# Side-chain recognition between a minibinder and a DUF6922 protein

The starting design was a helical minibinder of 65 residues, and its target was a bacterial DUF6922 domain-containing protein.

Target sequence: MIPAAITWLFWDVDPRGIDLEKHRDYVLERVMARGDLFAMRWLARQFPRDVLADFLVRKGDRLAPRERAFWSVIAGAPRTESPGGGRPPWAG

Starting binder: QSLIGIAKNFLIEAMRDKGLGKAEKEFKKAFKEAKTDDEKANVIRAFAKKYGLVDDFLNKFINMD

Backbone model:
Amino acid sequence: MIPAAITWLFWDVDPRGIDLEKHRDYVLERVMARGDLFAMRWLARQFPRDVLADFLVRKGDRLAPRERAFWSVIAGAPRTESPGGGRPPWAG
Amino acid sequence: QSLIGIAKNFLIEAMRDKGLGKAEKEFKKAFKEAKTDDEKANVIRAFAKKYGLVDDFLNKFINMD
Repeated sequence: MIPAAITWLFWDVDPRGIDLEKHRDYVLERVMARGDLFAMRWLARQFPRDVLADFLVRKGDRLAPRERAFWSVIAGAPRTESPGGGRPPWAG
Repeated sequence: QSLIGIAKNFLIEAMRDKGLGKAEKEFKKAFKEAKTDDEKANVIRAFAKKYGLVDDFLNKFINMD
């Protein structure tokens, strides 16, 4: 459930219809890119660190450099730009 | 002030909570030498990992008042 204090981030939908599992990447991207400190702390409480890191690997290049760098610290993940092609992360 | 500056300060607080004054001095020097936000983020992550502070850092951020 989206807290009332951060519904301003979701201007393009009815925030009552947001499902944190079904719409996970939408919520992650919006809060990481545009959230105030309250929204960012809420996000870090809602999702385990590995979920945050996975988003950054897949879609971190959608964030501006400063936000991407900050969230990489929170998630404990190295900055990577995930290529669309073929190599799994564990293959080196 | 800046997001990366906020992260830096939370790591420093975690180091101080653990009495890691020497590590704090090393970290501050390395952070000052980093030029880009990505380099600064790498320094923060490396020091948090080296001194076992990753969870402590996250807790400082989540529980900021």

All structures and binding outcomes here were computed, not measured, and may be mistaken.

The binder's first, third and fourth helices met a largely nonpolar target surface that included Leu37, Met40, Ala69, Phe70, Val73 and Ile74. Among the polar contacts, binder Asp55 formed a salt bridge with target Arg49.

## Phe61 to Asp

Binder Phe61 lay against target Met40, Arg41, Ala44, Phe70 and Ile74. Our calculations indicated that mutation to Asp strongly disfavored complex formation. No reliable pose emerged, probably because a short, charged side chain could not replace a ring among mostly nonpolar neighbors.

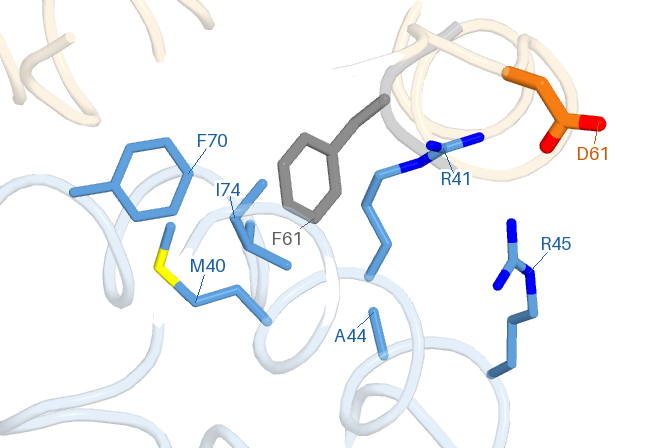
Phe61 to Asp overlaid on the earlier pose, with the old side chain gray, the new one orange, and target residues including Met40 and Phe70 blue. Here and below, any dashes link polar atoms that lie close in one sampled model; the text follows the consensus of the predictions, so the two can differ.

## Ile62 to Trp

Binder Ile62 touched target Ala44 and Arg45, and its backbone hydrogen-bonded to target Arg41 and Arg45. With Trp there, the binder was predicted to bind less strongly. Its placement became uncertain, suggesting that the indole was too bulky.

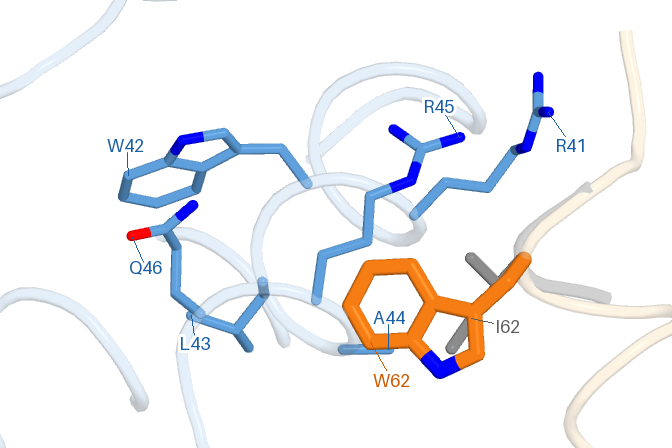
Ile62 to Trp overlaid on the earlier pose, near target Arg41, Ala44 and Arg45.

## Ala7 to Gly

Binder Ala7 rested on target Phe70. The Gly variant underperformed the starting design in predicted binding. That contact vanished, as did those of binder Arg45 with target Gly76 and Pro78. Glycine removed a packing methyl group and may also have loosened the helix.

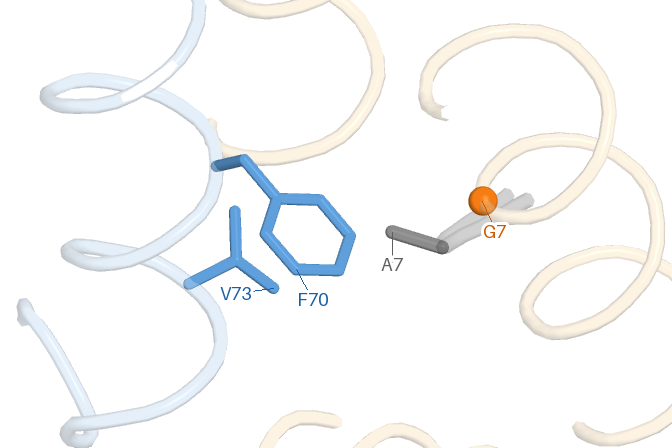
Ala7 to Gly beside target Phe70 and Val73.

## Leu3 to Phe

In the first helix, binder Leu3 contacted target Met40, Glu67 and Phe70. Once Phe replaced it, the binder was expected to bind more loosely. The model gave no dependable pose; a rigid ring may have fitted less readily than leucine.

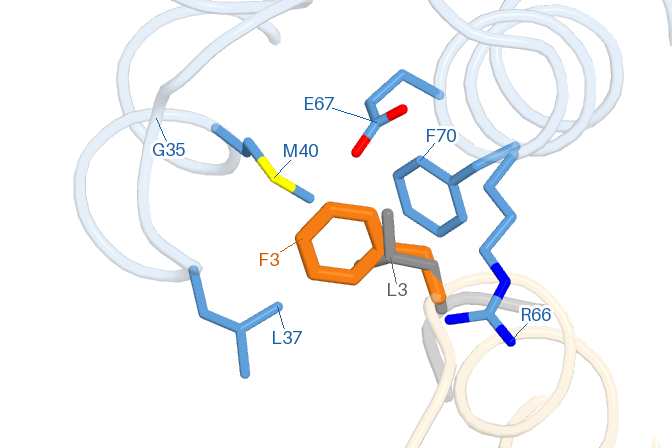
Leu3 to Phe near target Met40, Glu67 and Phe70.

## Ala41 to Ile

In the third helix, binder Ala41 sat against target Ala69. Carrying Ile instead, the binder was predicted to attach far less firmly. It could not be placed with confidence, perhaps because the branched side chain held the helices apart.

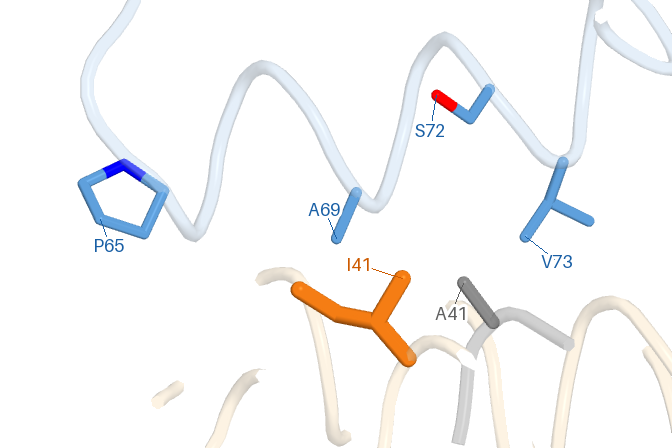
Ala41 to Ile near target Ala69, Ser72 and Val73.

## Ala41 to Ser

Mutation to Ser added a hydroxyl to the same alanine facing target Ala69. The prediction placed this variant below the starting design. Serine kept the contact and hydrogen-bonded to that residue's backbone, but binder Arg45 lost its hydrogen bond to target Ser72 and its contact with target Gly76. The exchange was apparently unfavorable.

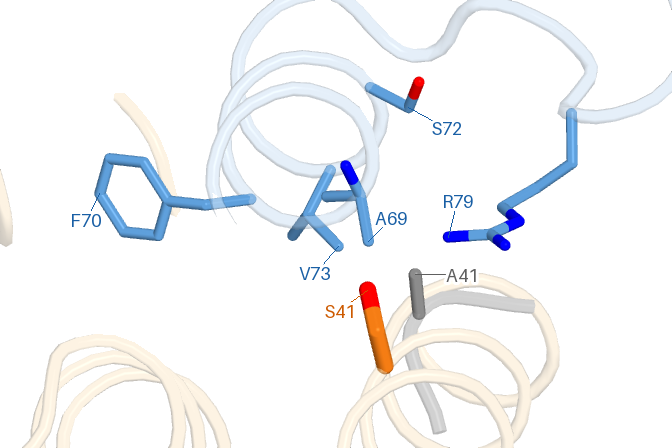
Ala41 to Ser beside target Ala69 and Ser72.

## Phe10 to Leu

Binder Phe10, in the first helix, had no persistent target contact. Our calculations indicated that mutation to Leu strongly favored complex formation, and this variant became the best design so far. Leucine made no lasting contact either, so the contacts did not explain the gain. Improved packing within the binder was one possibility.

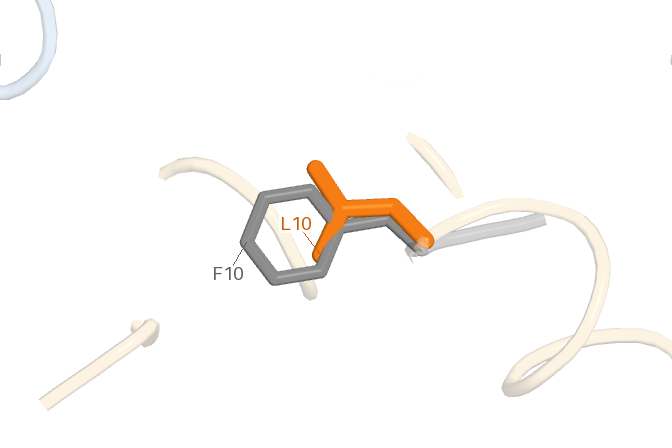
Phe10 to Leu, with no target residue close enough to draw.

## Ala41 to Asn

In the Leu10 design, binder Ala41, opposite target Ala69, was changed to Asn. The binder was predicted to bind less strongly. Asparagine kept the contact, and binder Val54 and Phe57 reached target Gly76 and Phe70, respectively, but binder Arg45 parted from target Ser72. Like Ile and Ser, Asn probably exceeded the available room.

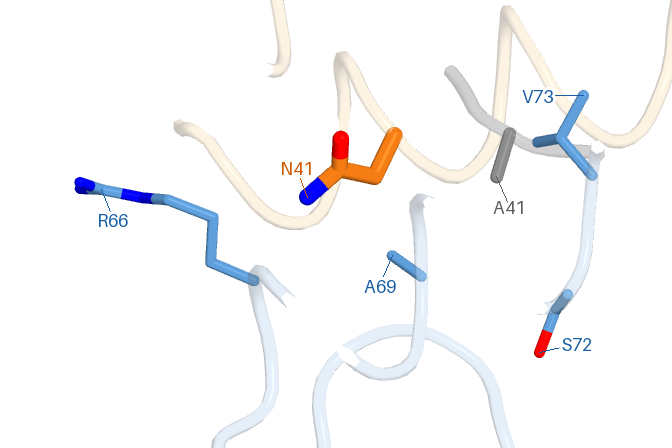
Ala41 to Asn near target Arg66, Ala69 and Ser72.

## Ile4 to Met

Binder Ile4 now only grazed target Ala69 and Val73. The Met variant outperformed the best design so far in predicted binding and was carried forward. Methionine settled against target Ala69 and Phe70, while binder Asp37 gained contact with target Arg66. The longer, flexible side chain likely followed this surface more closely.

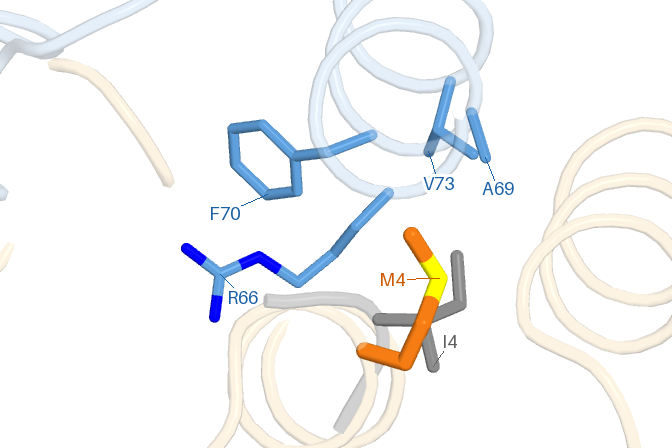
Ile4 to Met beside target Ala69, Phe70 and Val73.

## Glu33 to Lys

Binder Glu33, in the second helix, lay away from the interface. Once Lys replaced it, the binder was expected to bind about as before, and Glu was retained. Lysine also stayed clear of the target, presumably too distant for the charge reversal to matter.

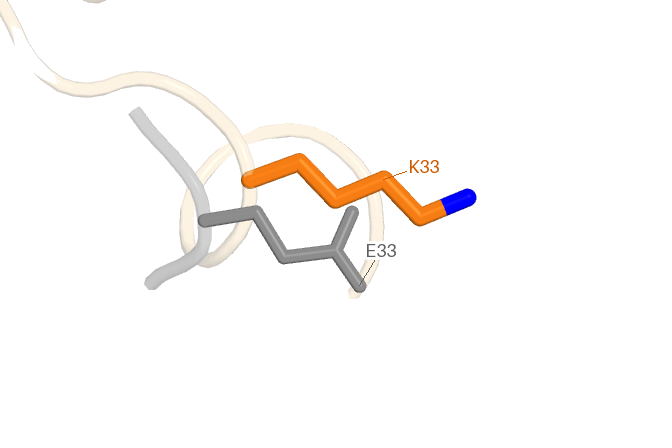
Glu33 to Lys, with no target residue within drawing range.

## Arg45 to Phe

Binder Arg45 hydrogen-bonded to target Ser72 and lay across it and target Val73. Carrying Phe there, the binder was predicted to attach far less firmly. The ring met target Gly76 and Pro78 instead, and binder Leu3 gained target Glu67. These contacts apparently could not replace arginine's combination of packing and hydrogen bonding.

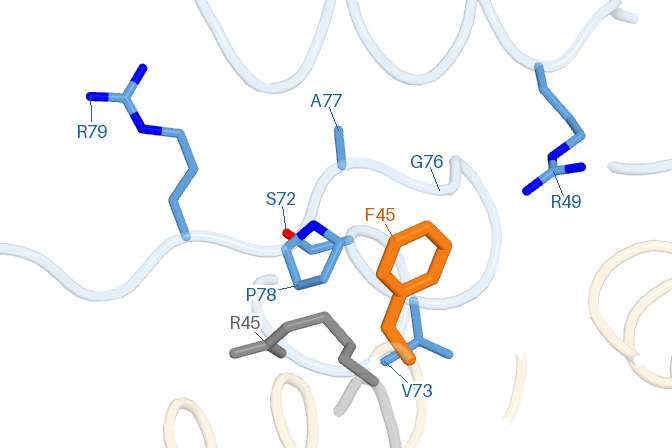
Binder Arg45 to Phe near target Ser72, Gly76 and Pro78.

## Asn63 to Trp

Binder Asn63, in the fourth helix, had no regular target partner. The prediction placed the Trp variant below the best design so far. Tryptophan reached target Arg45, but the backbone of binder Ile62 lost its hydrogen bond to that arginine, a cost that may have outweighed the added packing.

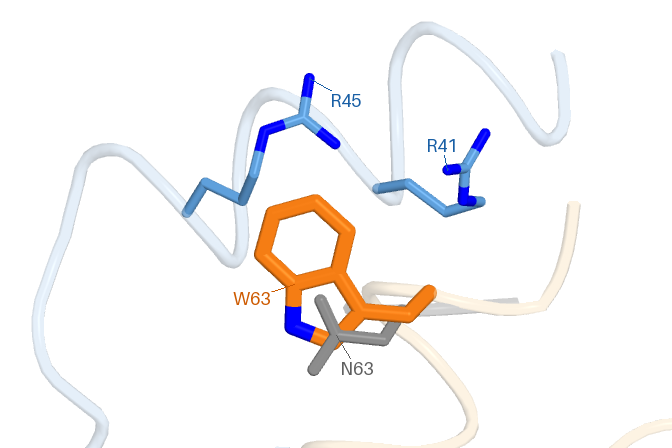
Asn63 to Trp beside target Arg41 and Arg45.

## Phe57 to Ile

Binder Phe57 pressed against target Val73 and Ile74. Our calculations indicated that mutation to Ile favored complex formation, and it joined Leu10 and Met4 in the best design so far. Isoleucine only brushed those residues, but binder Leu3 gained target Glu67 and binder Ala7 gained target Val73. The smaller side chain may have let the first helix sit closer.

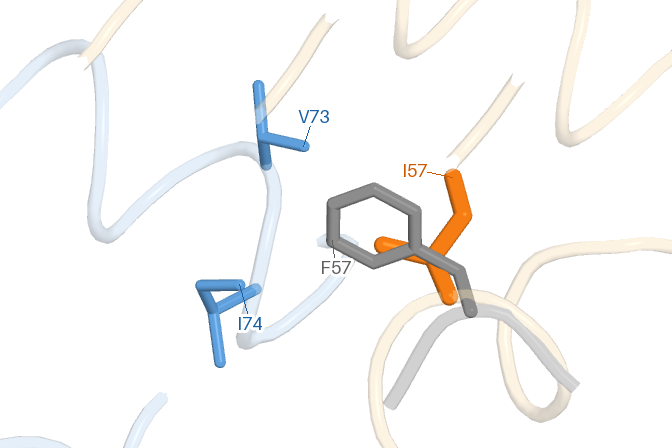
Phe57 to Ile beside target Val73 and Ile74.

## Ile44 to Tyr

In the third helix, binder Ile44 touched target Val73. With Tyr there, the binder was predicted to bind less strongly. Tyrosine kept that contact, but binder Ala7 lost its own with the valine, while binder Leu3 gained target Met40. The larger ring possibly displaced the first helix.

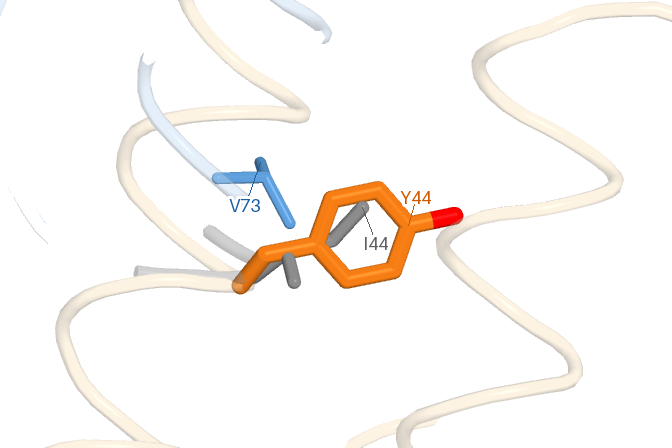
Ile44 to Tyr beside target Val73.

## Asp37 to Asn

Binder Asp37 lay against target Arg66. The Asn variant roughly matched the best design so far in predicted binding and was not adopted. The neutral amide kept the contact, suggesting that the negative charge contributed little.

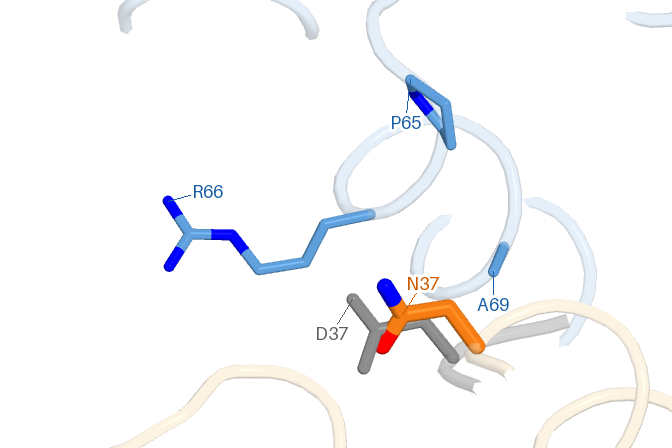
Asp37 to Asn near target Pro65, Arg66 and Ala69.

## Leu58 to Asp

Binder Leu58 contacted target Arg49. Once Asp replaced it, the binder was expected to bind much as before, so Leu remained. Aspartate still touched the arginine, and binder Leu3 gained target Met40. Arginine's aliphatic stem and charged tip may have accommodated either partner.

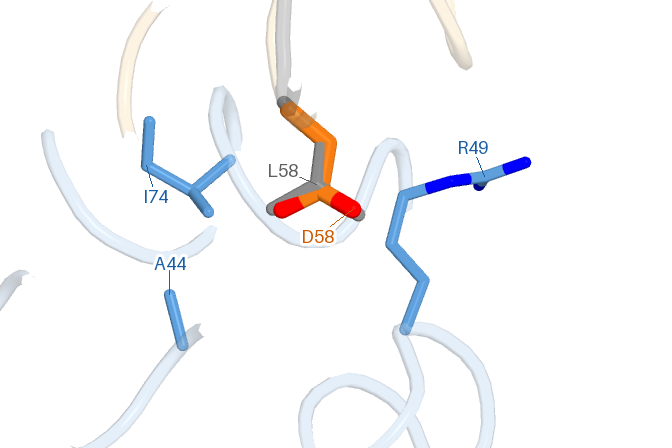
Leu58 to Asp near target Ala44, Arg49 and Ile74.

## Ile62 to Met

Binder Ile62 still touched target Ala44 and Arg45, with a backbone hydrogen bond to the latter. Carrying Met, the binder was predicted to attach with about equal firmness, and Ile was kept. All these interactions persisted, so a flexible chain of similar size seemed to fit where tryptophan had not.

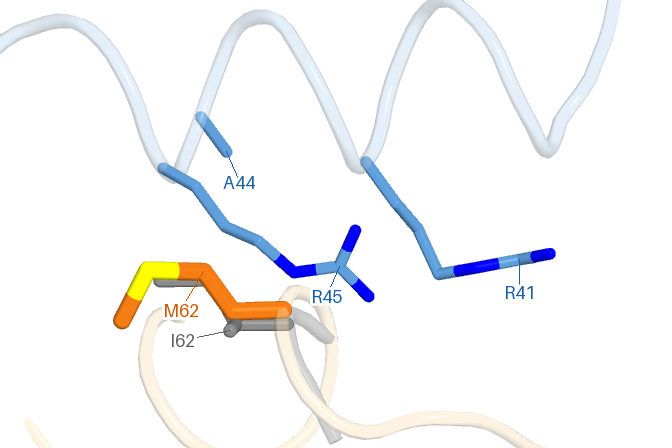
Ile62 to Met near target Arg41, Ala44 and Arg45.

## The resulting design and the target's preferences

The best design overall combined Phe10 to Leu, Ile4 to Met and Phe57 to Ile. It ranked far above the start in predicted binding, with a confidently modelled interface.

Final binder: QSLMGIAKNLLIEAMRDKGLGKAEKEFKKAFKEAKTDDEKANVIRAFAKKYGLVDDILNKFINMD

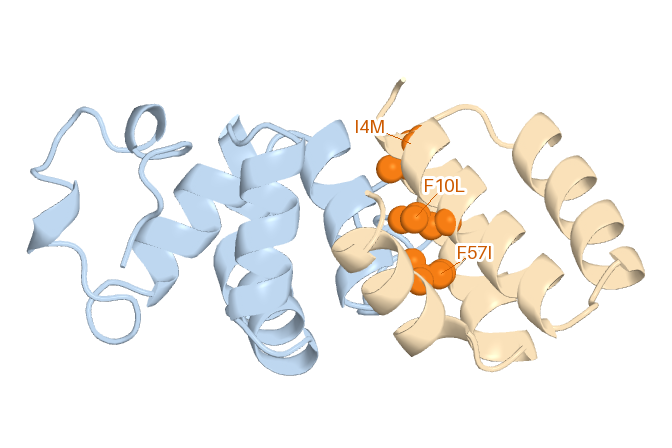
The final complex, with the target pale blue, the binder pale orange and side chains that differ from the start as orange spheres.

The predictions favored nonpolar coverage of target Phe70, Val73 and their neighbors by binder Leu3, Met4, Ala7, Ile44 and Phe61. Size mattered: alanine was preferred at binder position 41, a medium hydrophobic side chain at 62, and aliphatic residues over phenylalanine at 10 and 57, even though position 10 had no lasting target contact.

Around this patch, the favored design kept hydrogen bonds from binder Arg45 to target Ser72 and from the binder's Ile62 backbone to target Arg45. Binder Asp38 and Asp55 formed salt bridges with target Arg68 and Arg49, respectively, although neither was tested by mutation.

The calculations tolerated the charge changes tried at binder positions 33, 37 and 58. They argued against aromatic replacements at 3, 44, 45, 62 and 63, glycine at 7, enlargement of Ala41, and an acidic residue in place of Phe61.